# Designing a minibinder against RNA polymerase subunit sigma-70

The target is RNA polymerase subunit sigma-70 from Ignavibacteriota, possibly a single domain of it.

Target sequence: MHEKESQVIEFTILFNKYKKRLYNYAVKMIGDKMTADDVVQDVFIKLFQSMNSIHNKQSIQFWLFKTARNEMLAFFRNTKNKKLYSEAVDLDEIEIQAPDLLSEQIENIELSKIIYNELKLMSLEFQEVFVLREYSGLTYKEISSLLDIDEDLVKSRLYKARQKLIGKISKLVE

Starting binder: MRKEVEEALEKTKNFSDRFSPLLEEYQKKNPDFTYSKFVKALDPEDREIFKEFARSVIIILKNLP

In silico complex, binder last:
Amino acid sequence: MHEKESQVIEFTILFNKYKKRLYNYAVKMIGDKMTADDVVQDVFIKLFQSMNSIHNKQSIQFWLFKTARNEMLAFFRNTKNKKLYSEAVDLDEIEIQAPDLLSEQIENIELSKIIYNELKLMSLEFQEVFVLREYSGLTYKEISSLLDIDEDLVKSRLYKARQKLIGKISKLVE
Amino acid sequence: MRKEVEEALEKTKNFSDRFSPLLEEYQKKNPDFTYSKFVKALDPEDREIFKEFARSVIIILKNLP
Repeated sequence: MHEKESQVIEFTILFNKYKKRLYNYAVKMIGDKMTADDVVQDVFIKLFQSMNSIHNKQSIQFWLFKTARNEMLAFFRNTKNKKLYSEAVDLDEIEIQAPDLLSEQIENIELSKIIYNELKLMSLEFQEVFVLREYSGLTYKEISSLLDIDEDLVKSRLYKARQKLIGKISKLVE
Repeated sequence: MRKEVEEALEKTKNFSDRFSPLLEEYQKKNPDFTYSKFVKALDPEDREIFKEFARSVIIILKNLP
């Protein structure tokens, strides 16, 4: 009885700590709120079933994001996923709270849509590093570990993603 | 640099309030929506305000840690 209460408390803490960051990752990569919700739900169901098996609590973040990534890769593989071409219509569903600089544009949905419209046109490797860094708050080292690429490649992909966005948005001010 | 970012963030505060109605209406009438086409369709005053917001986004992107 006491052990179950402690486990539920720990789960609730982890759920509240990571749900928004995992949702931001899933929704920005998938482009569909319902599918992103399903991915996040499945990840936390698996967390609850596996909590006693996770030996290093400092790596819970890694486990959560790796599990989410595996769920999304399976989704992409099954659908040959083209992001929903109605994403301009659905972009209100994508704007959610994020724990980074872009989230400080609180209720600035249209600026988030501008960034996302260009971001979703990038290849997945550029899109993913940008989303993990800017919307999910992972460090360069954490992204490096998650994606199994060296930290210099993370930095290079982030730089190129930012330059692509800047280039596209700059055309709007001409 | 810090001041430049602070000014950019301030300039973005009312962007959605001003442009969301205009974007919604434009998208209903224009299935070939792009932001470039939308900006060109704005009257001159709104176009300059939109461009200022876009410049602010560029400043923010250049200063992401």

All structures and outcomes described here are computed predictions, and none has been measured in an experiment.

## Round 1: lysine in place of Ser16

With lysine in place of Ser16, in binder helix 2, predicted binding is unchanged. Serine hydrogen-bonds to the backbone of target Ile109 and Glu110, whereas lysine only grazes Glu110. Binder Leu64 gains packing against target Ile106, which may offset the loss. The starting design remains the running best.

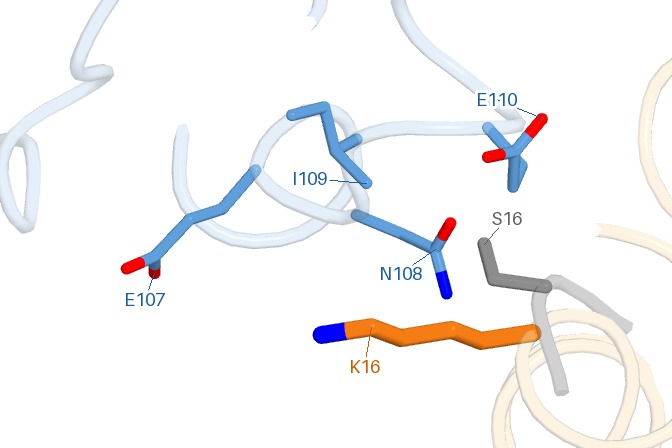
Lysine (new, orange) in place of Ser16 (old, gray), with target Glu107, Asn108, Ile109 and Glu110 in blue. Throughout, dashed lines are the polar contacts of just the one model drawn; the discussion ignores those that don't recur across predictions.

## Round 2: proline in place of Phe50

Proline in place of Phe50, in binder helix 3, lowers predicted affinity. Phenylalanine lightly touches target Ile114 and Leu172, and proline makes no lasting contact, though binder Phe19 and Phe33 gain some. Proline lacks the backbone NH used in helical hydrogen bonding, so it may also unsettle the helix.

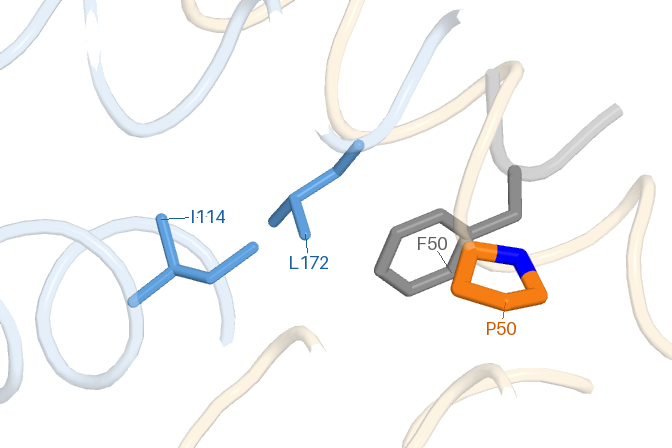
Proline in place of Phe50, with target Ile114 and Leu172.

## Round 3: methionine in place of Leu61

Predicted affinity falls sharply with methionine in place of Leu61, in binder helix 3. Leucine sits against the hydrophobic side chains of target Phe130, Leu165 and Ile166. The methionine variant has no reliable pose, so its contacts cannot be read. The patch may need leucine's compact, branched shape.

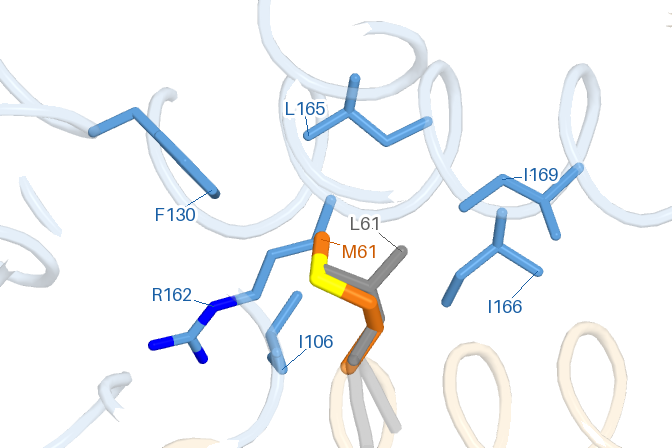
Methionine in place of Leu61, with target Ile106, Phe130, Arg162, Leu165, Ile166 and Ile169.

## Round 4: leucine in place of Glu25

Leucine in place of Glu25, in binder helix 2, greatly improves predicted binding. Neither side chain holds a contact with the target. Elsewhere, binder Thr12 gains a hydrogen bond to target Asn108, while binder Ser16 and Val57 pack against target Glu110 and Ile114, respectively. The effect seems indirect, perhaps through how the binder's helices settle. The edit joins the running best.

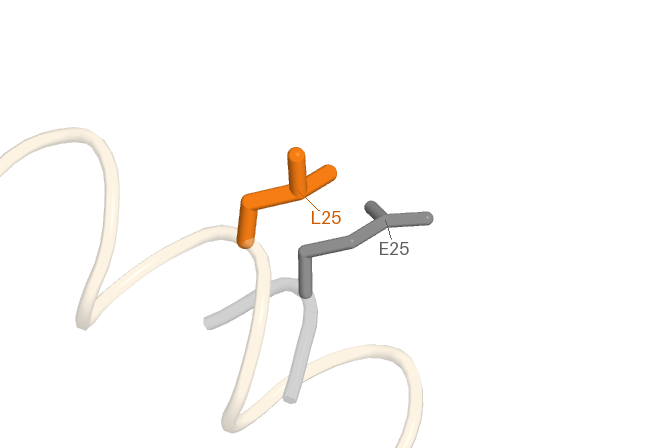
Leucine in place of Glu25, with no target residue near enough to draw.

## Round 5: phenylalanine in place of Tyr35

With phenylalanine in place of Tyr35, in a binder loop, predicted binding is much reduced. The ring still lies against target Ile114, Asn117 and Leu172 and adds Lys113. However, binder Thr12 now bonds to target Asn108 through its backbone instead, and binder Ser20 stops packing on target Glu110. These shifts do not readily explain why removing a hydroxyl costs so much.

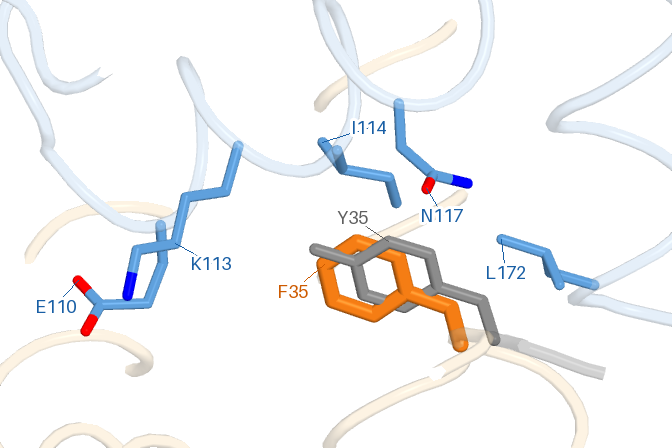
Phenylalanine in place of Tyr35, with target Glu110, Lys113, Ile114, Asn117 and Leu172.

## Round 6: proline in place of Phe38

Predicted affinity rises with proline in place of Phe38, in a binder loop. Phenylalanine has no stable target contact and proline only brushes target Glu110, but the whole pose moves. Binder Asn14 now packs on target Glu134, and binder Phe15 packs on target Ile115 and bonds through its backbone to Glu134. Binder Thr12, Ser16 and Ser20 give up contacts with target Asn108 and Glu110.

Proline restricts the backbone, which may favor a loop shape suited to the new pose. The running best now carries Leu25 and Pro38.

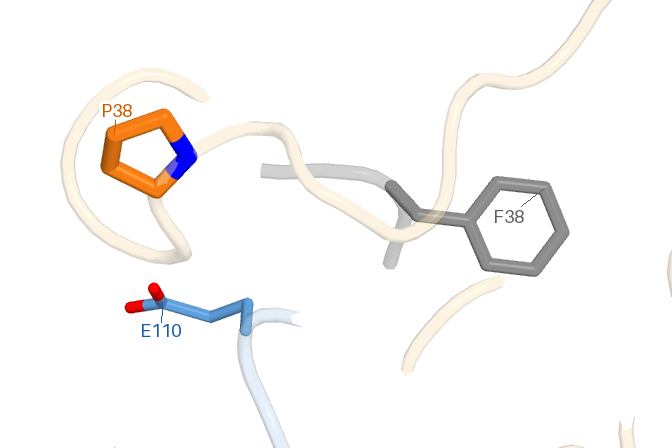
Proline in place of Phe38, with the old binder laid onto the new pose and target Glu110 drawn.

## Round 7: methionine in place of Leu64

Methionine in place of Leu64, in the binder's C-terminal tail, reduces predicted binding. Like leucine, it packs against target Glu134 and Arg162 and makes a backbone hydrogen bond to Arg162. Its binder neighbor Pro65, however, loses a backbone bond to target Arg133, suggesting that this side chain helps position the chain end.

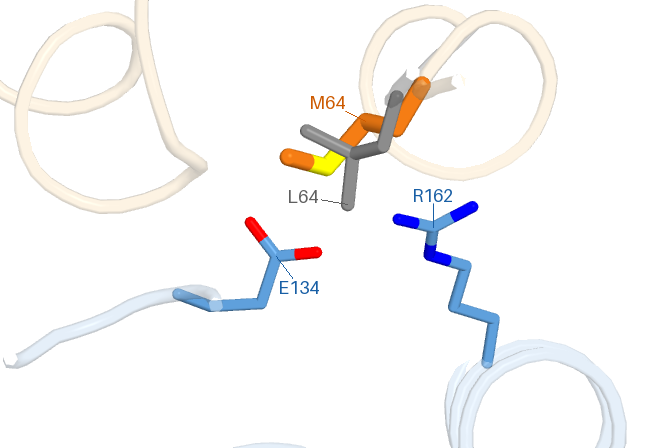
Methionine in place of Leu64, with target Glu134 and Arg162.

## Round 8: phenylalanine in place of Val57

Predicted affinity drops steeply with phenylalanine in place of Val57, in binder helix 3. Both residues pack against target Leu111, and binder Ser16, Phe19 and Ala54 even gain contacts. The ring may be too bulky for this spot, forcing the surrounding interface to adjust.

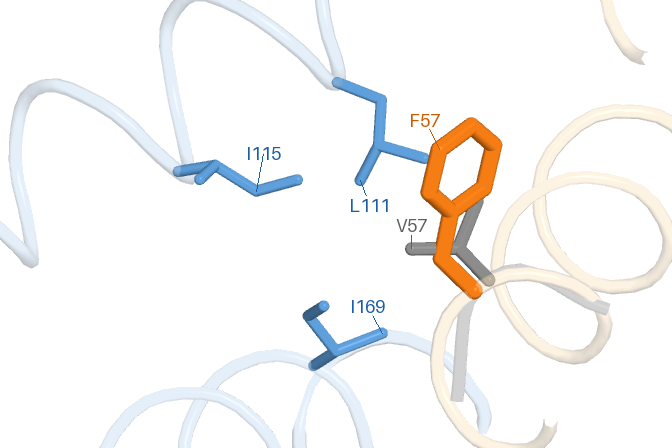
Phenylalanine in place of Val57, with target Leu111, Ile115 and Ile169.

## Round 9: arginine in place of Leu64

With arginine in place of Leu64 in the binder's tail, predicted affinity falls. Leucine's contacts with target Glu134 and Arg162 vanish, as do binder Pro65's backbone bonds to target Arg133 and Arg162. Arginine could in principle pair with Glu134, but no such contact holds, perhaps because the nearby target arginines repel it.

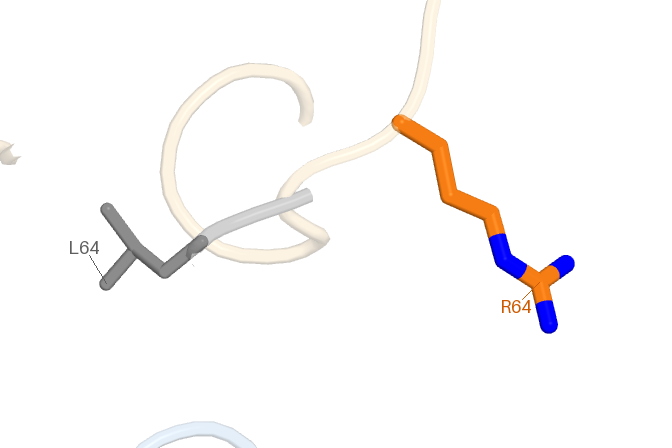
Arginine in place of Leu64, with the old binder laid onto the new pose and no target residue near enough to draw.

## Round 10: methionine in place of Glu24

Methionine in place of Glu24, in binder helix 2, lowers predicted affinity. Neither residue keeps a target contact, so the interface offers no explanation. The benefit of replacing glutamate with a hydrophobic residue at position 25 does not extend to this edit next door.

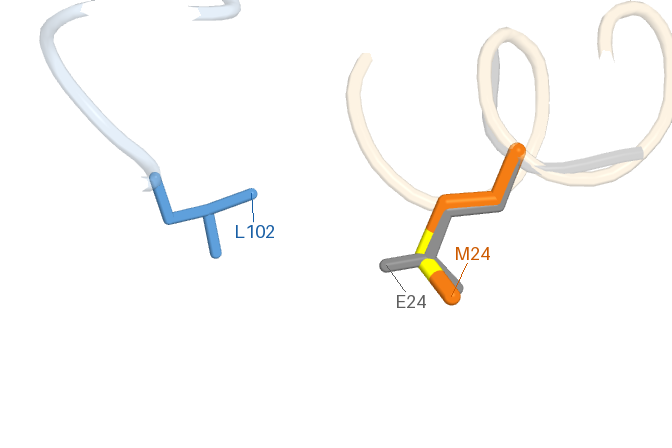
Methionine in place of Glu24, with target Leu102.

## Round 11: phenylalanine in place of Leu64

Predicted binding is reduced with phenylalanine in place of Leu64. The ring packs against target Glu134 and Arg162 but forfeits the backbone bond to Arg162. Binder Glu10 gains a backbone bond to target Arg133, while binder Lys3 approaches the like charge of target Lys141. As with methionine and arginine, binder Pro65 loses its bond to Arg133, so leucine seems to seat the tail best.

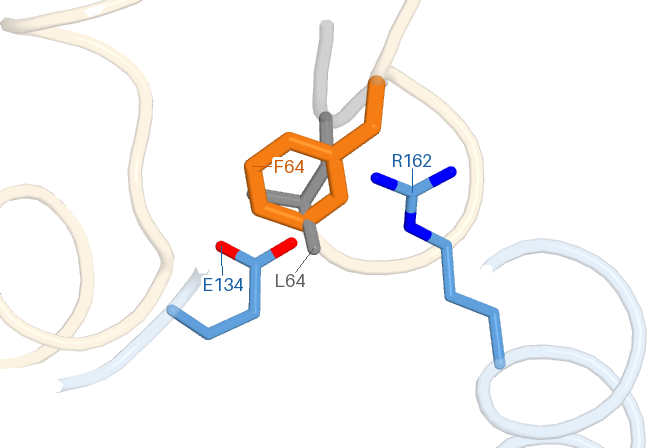
Phenylalanine in place of Leu64, with target Glu134 and Arg162.

## Round 12: tryptophan in place of Phe50

Tryptophan in place of Phe50 leaves predicted binding about the same. In the current pose, this helix 3 phenylalanine packs against target Leu111 and Leu172, and tryptophan keeps both and reaches Ile114. There appears to be room for a larger ring but no clear benefit, and the running best keeps Phe50.

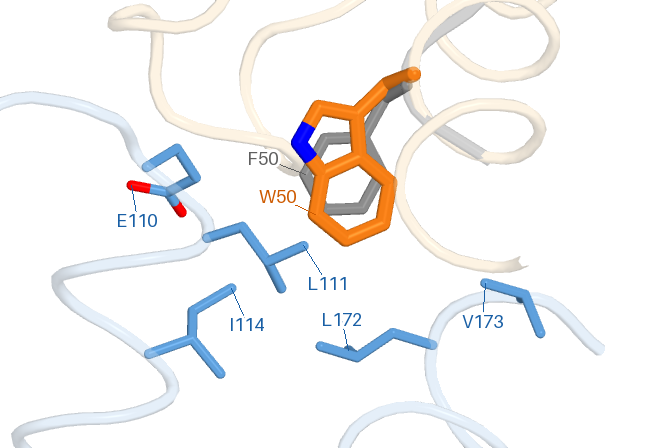
Tryptophan in place of Phe50, with target Glu110, Leu111, Ile114, Leu172 and Val173.

## Round 13: leucine in place of Pro65

With leucine in place of Pro65, the binder's C-terminal residue, predicted affinity declines. Proline's backbone hydrogen-bonds to target Arg133, Tyr140 and Arg162. Leucine instead packs against target Tyr159, Arg162, Gln163 and Ile166, and binder Leu64 comes away from target Glu134. Binder Glu10 picks up bonds to Arg133 and Tyr140, but the new contacts apparently cannot replace the tail's polar anchor.

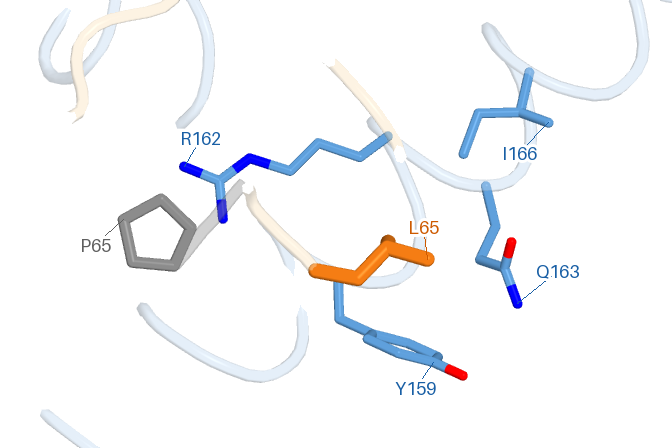
Leucine in place of Pro65, with the old binder laid onto the new pose and target Tyr159, Arg162, Gln163 and Ile166 drawn.

## Round 14: valine in place of Phe53

Valine in place of Phe53, in binder helix 3, reduces predicted binding. Phenylalanine rests against target Leu111, which the shorter valine scarcely reaches, and binder Arg55 loses its bond to the backbone of target Val173. Despite new contacts from binder Asn14 and Val39, covering Leu111 seems to take a larger side chain here.

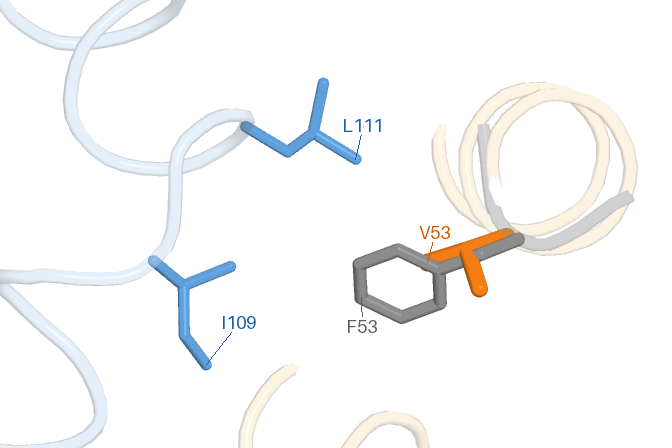
Valine in place of Phe53, with target Ile109 and Leu111.

## Round 15: tyrosine in place of Val57

Predicted affinity falls a long way with tyrosine in place of Val57. Valine packs against target Leu111, and tyrosine extends this to Ile115 and Ile169. Binder Phe19 and Ala54 gain the same contacts as in round 8. Both aromatic replacements fare badly, which points to bulk as the problem: touching more of the target need not mean fitting it better.

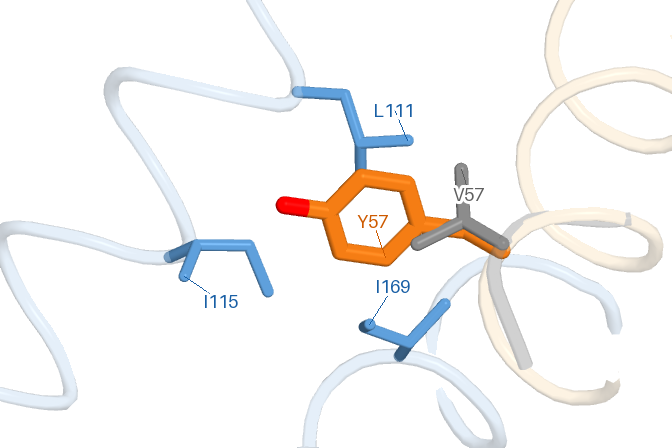
Tyrosine in place of Val57, with target Leu111, Ile115 and Ile169.

## Round 16: histidine in place of Ala54

Histidine in place of Ala54, in binder helix 3, strongly reduces predicted binding. Alanine just grazes target Leu111, Ile169 and Val173, whereas histidine packs against Ile114 and Ile169 and the pose shifts. Binder Phe15 and Phe19 find new partners, but Phe19 leaves target Ile106, and binder Leu23 and Tyr35 leave target Ile109. A polar ring probably suits this close hydrophobic space poorly.

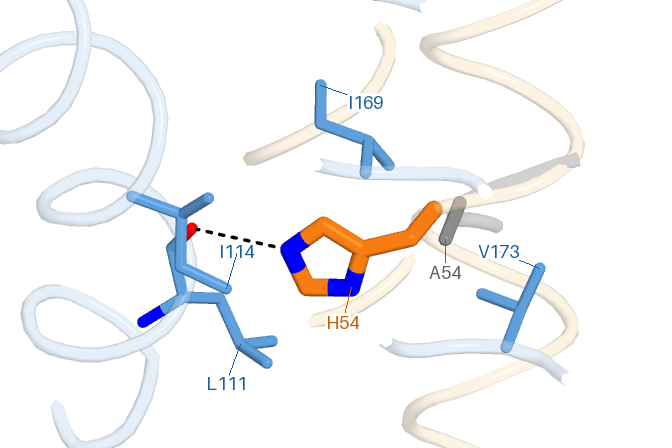
Histidine in place of Ala54, with target Leu111, Ile114, Ile169 and Val173.

## Round 17: lysine in place of Val39

With lysine in place of Val39, in a binder loop, predicted affinity falls markedly. Valine's backbone hydrogen-bonds to target Glu110, but lysine holds no contact, despite their opposite charges. Binder Tyr35 also loses target Ile109 and Glu110, and binder Arg55 its bond to target Val173. Valine may support the loop shape that lets the backbone engage.

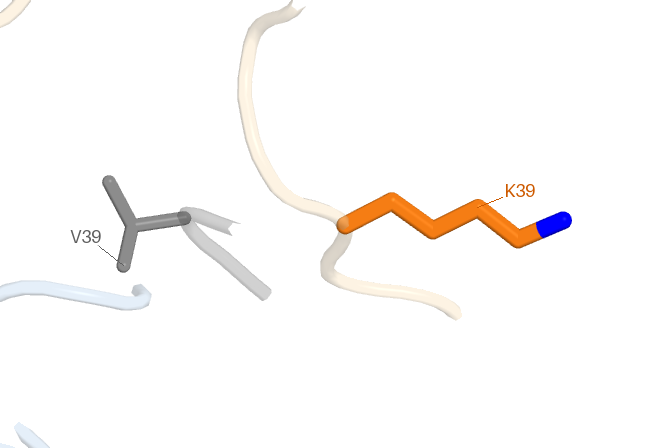
Lysine in place of Val39, with the old binder laid onto the new pose and no target residue near enough to draw.

## Round 18: arginine in place of Lys51

Predicted binding is essentially unchanged with arginine in place of Lys51, in binder helix 3. Arginine keeps the packing on target Val173 but not the bond to the backbone of target Glu174. Binder Arg55 loses its bond to Val173, while binder Ser36 and Ile58 gain packing. These changes may balance out, and the running best keeps Lys51.

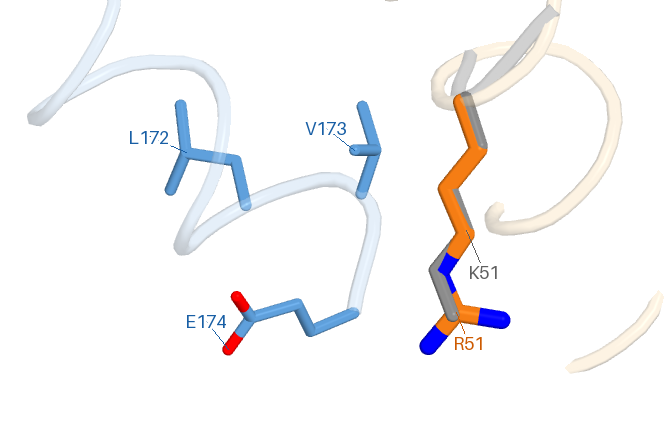
Arginine in place of Lys51, with target Leu172, Val173 and Glu174.

## Round 19: valine in place of Phe15

Valine in place of Phe15, in binder helix 2, lowers predicted affinity greatly. Phenylalanine packs against target Ile115, Glu134 and Tyr135 and makes a backbone bond to Glu134. Valine retains only the packing on Glu134, and is probably too short to span this largely hydrophobic site.

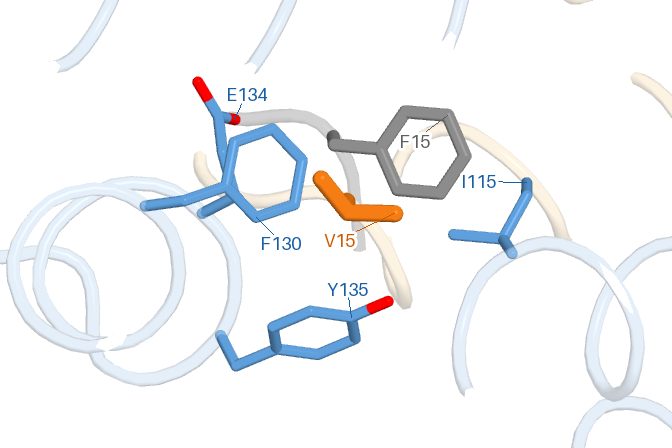
Valine in place of Phe15, with target Ile115, Phe130, Glu134 and Tyr135.

## The best design

The best design comes from round 6 and carries leucine in place of Glu25 and proline in place of Phe38. Its predicted binding is much improved over the start, and its interface is modelled with confidence.

Final binder: MRKEVEEALEKTKNFSDRFSPLLELYQKKNPDFTYSKPVKALDPEDREIFKEFARSVIIILKNLP

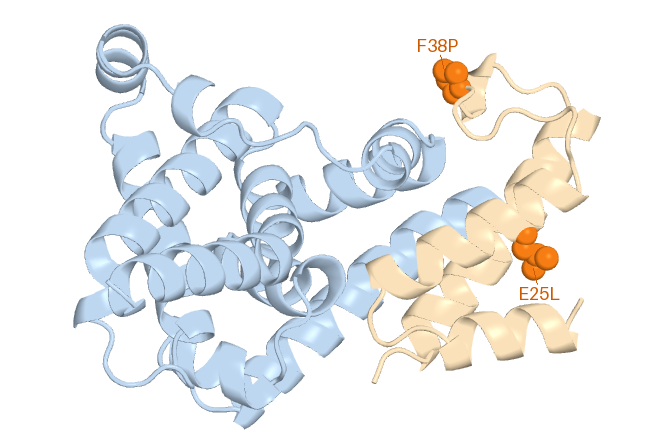
The final complex, with the target pale blue, the binder pale orange and the changed side chains, Leu25 and Pro38, as orange spheres.

## What this target wants from a binder

The predictions favor a closely fitted hydrophobic face on binder helix 3. Aromatic rings at positions 50 and 53 cover target Leu111, small Ala54 and Val57 avoid crowding, and Leu61 meets target Phe130, Leu165 and Ile166. In helix 2, they favor a large ring at position 15 against target Ile115 and Tyr135.

The polar anchors come largely from the binder's backbone. Tyr35 and Val39 bond to target Glu110, Phe15 and Ser16 to target Glu134, and the Leu64–Pro65 tail to target Arg133, Tyr140 and Arg162. Leu25 and Pro38 improve predicted binding with little or no direct contact, probably by shaping the binder.

The predictions disfavor rings at binder positions 54 and 57, valine at 15 or 53, proline at 50, lysine at 39, methionine at 24 or 61, and every tested change to the tail. Removing Tyr35's hydroxyl is also disfavored, though it is tested only in the earlier pose. Throughout, they favor side chains that fit the space and preserve the backbone hydrogen bonds over ones that merely add contact.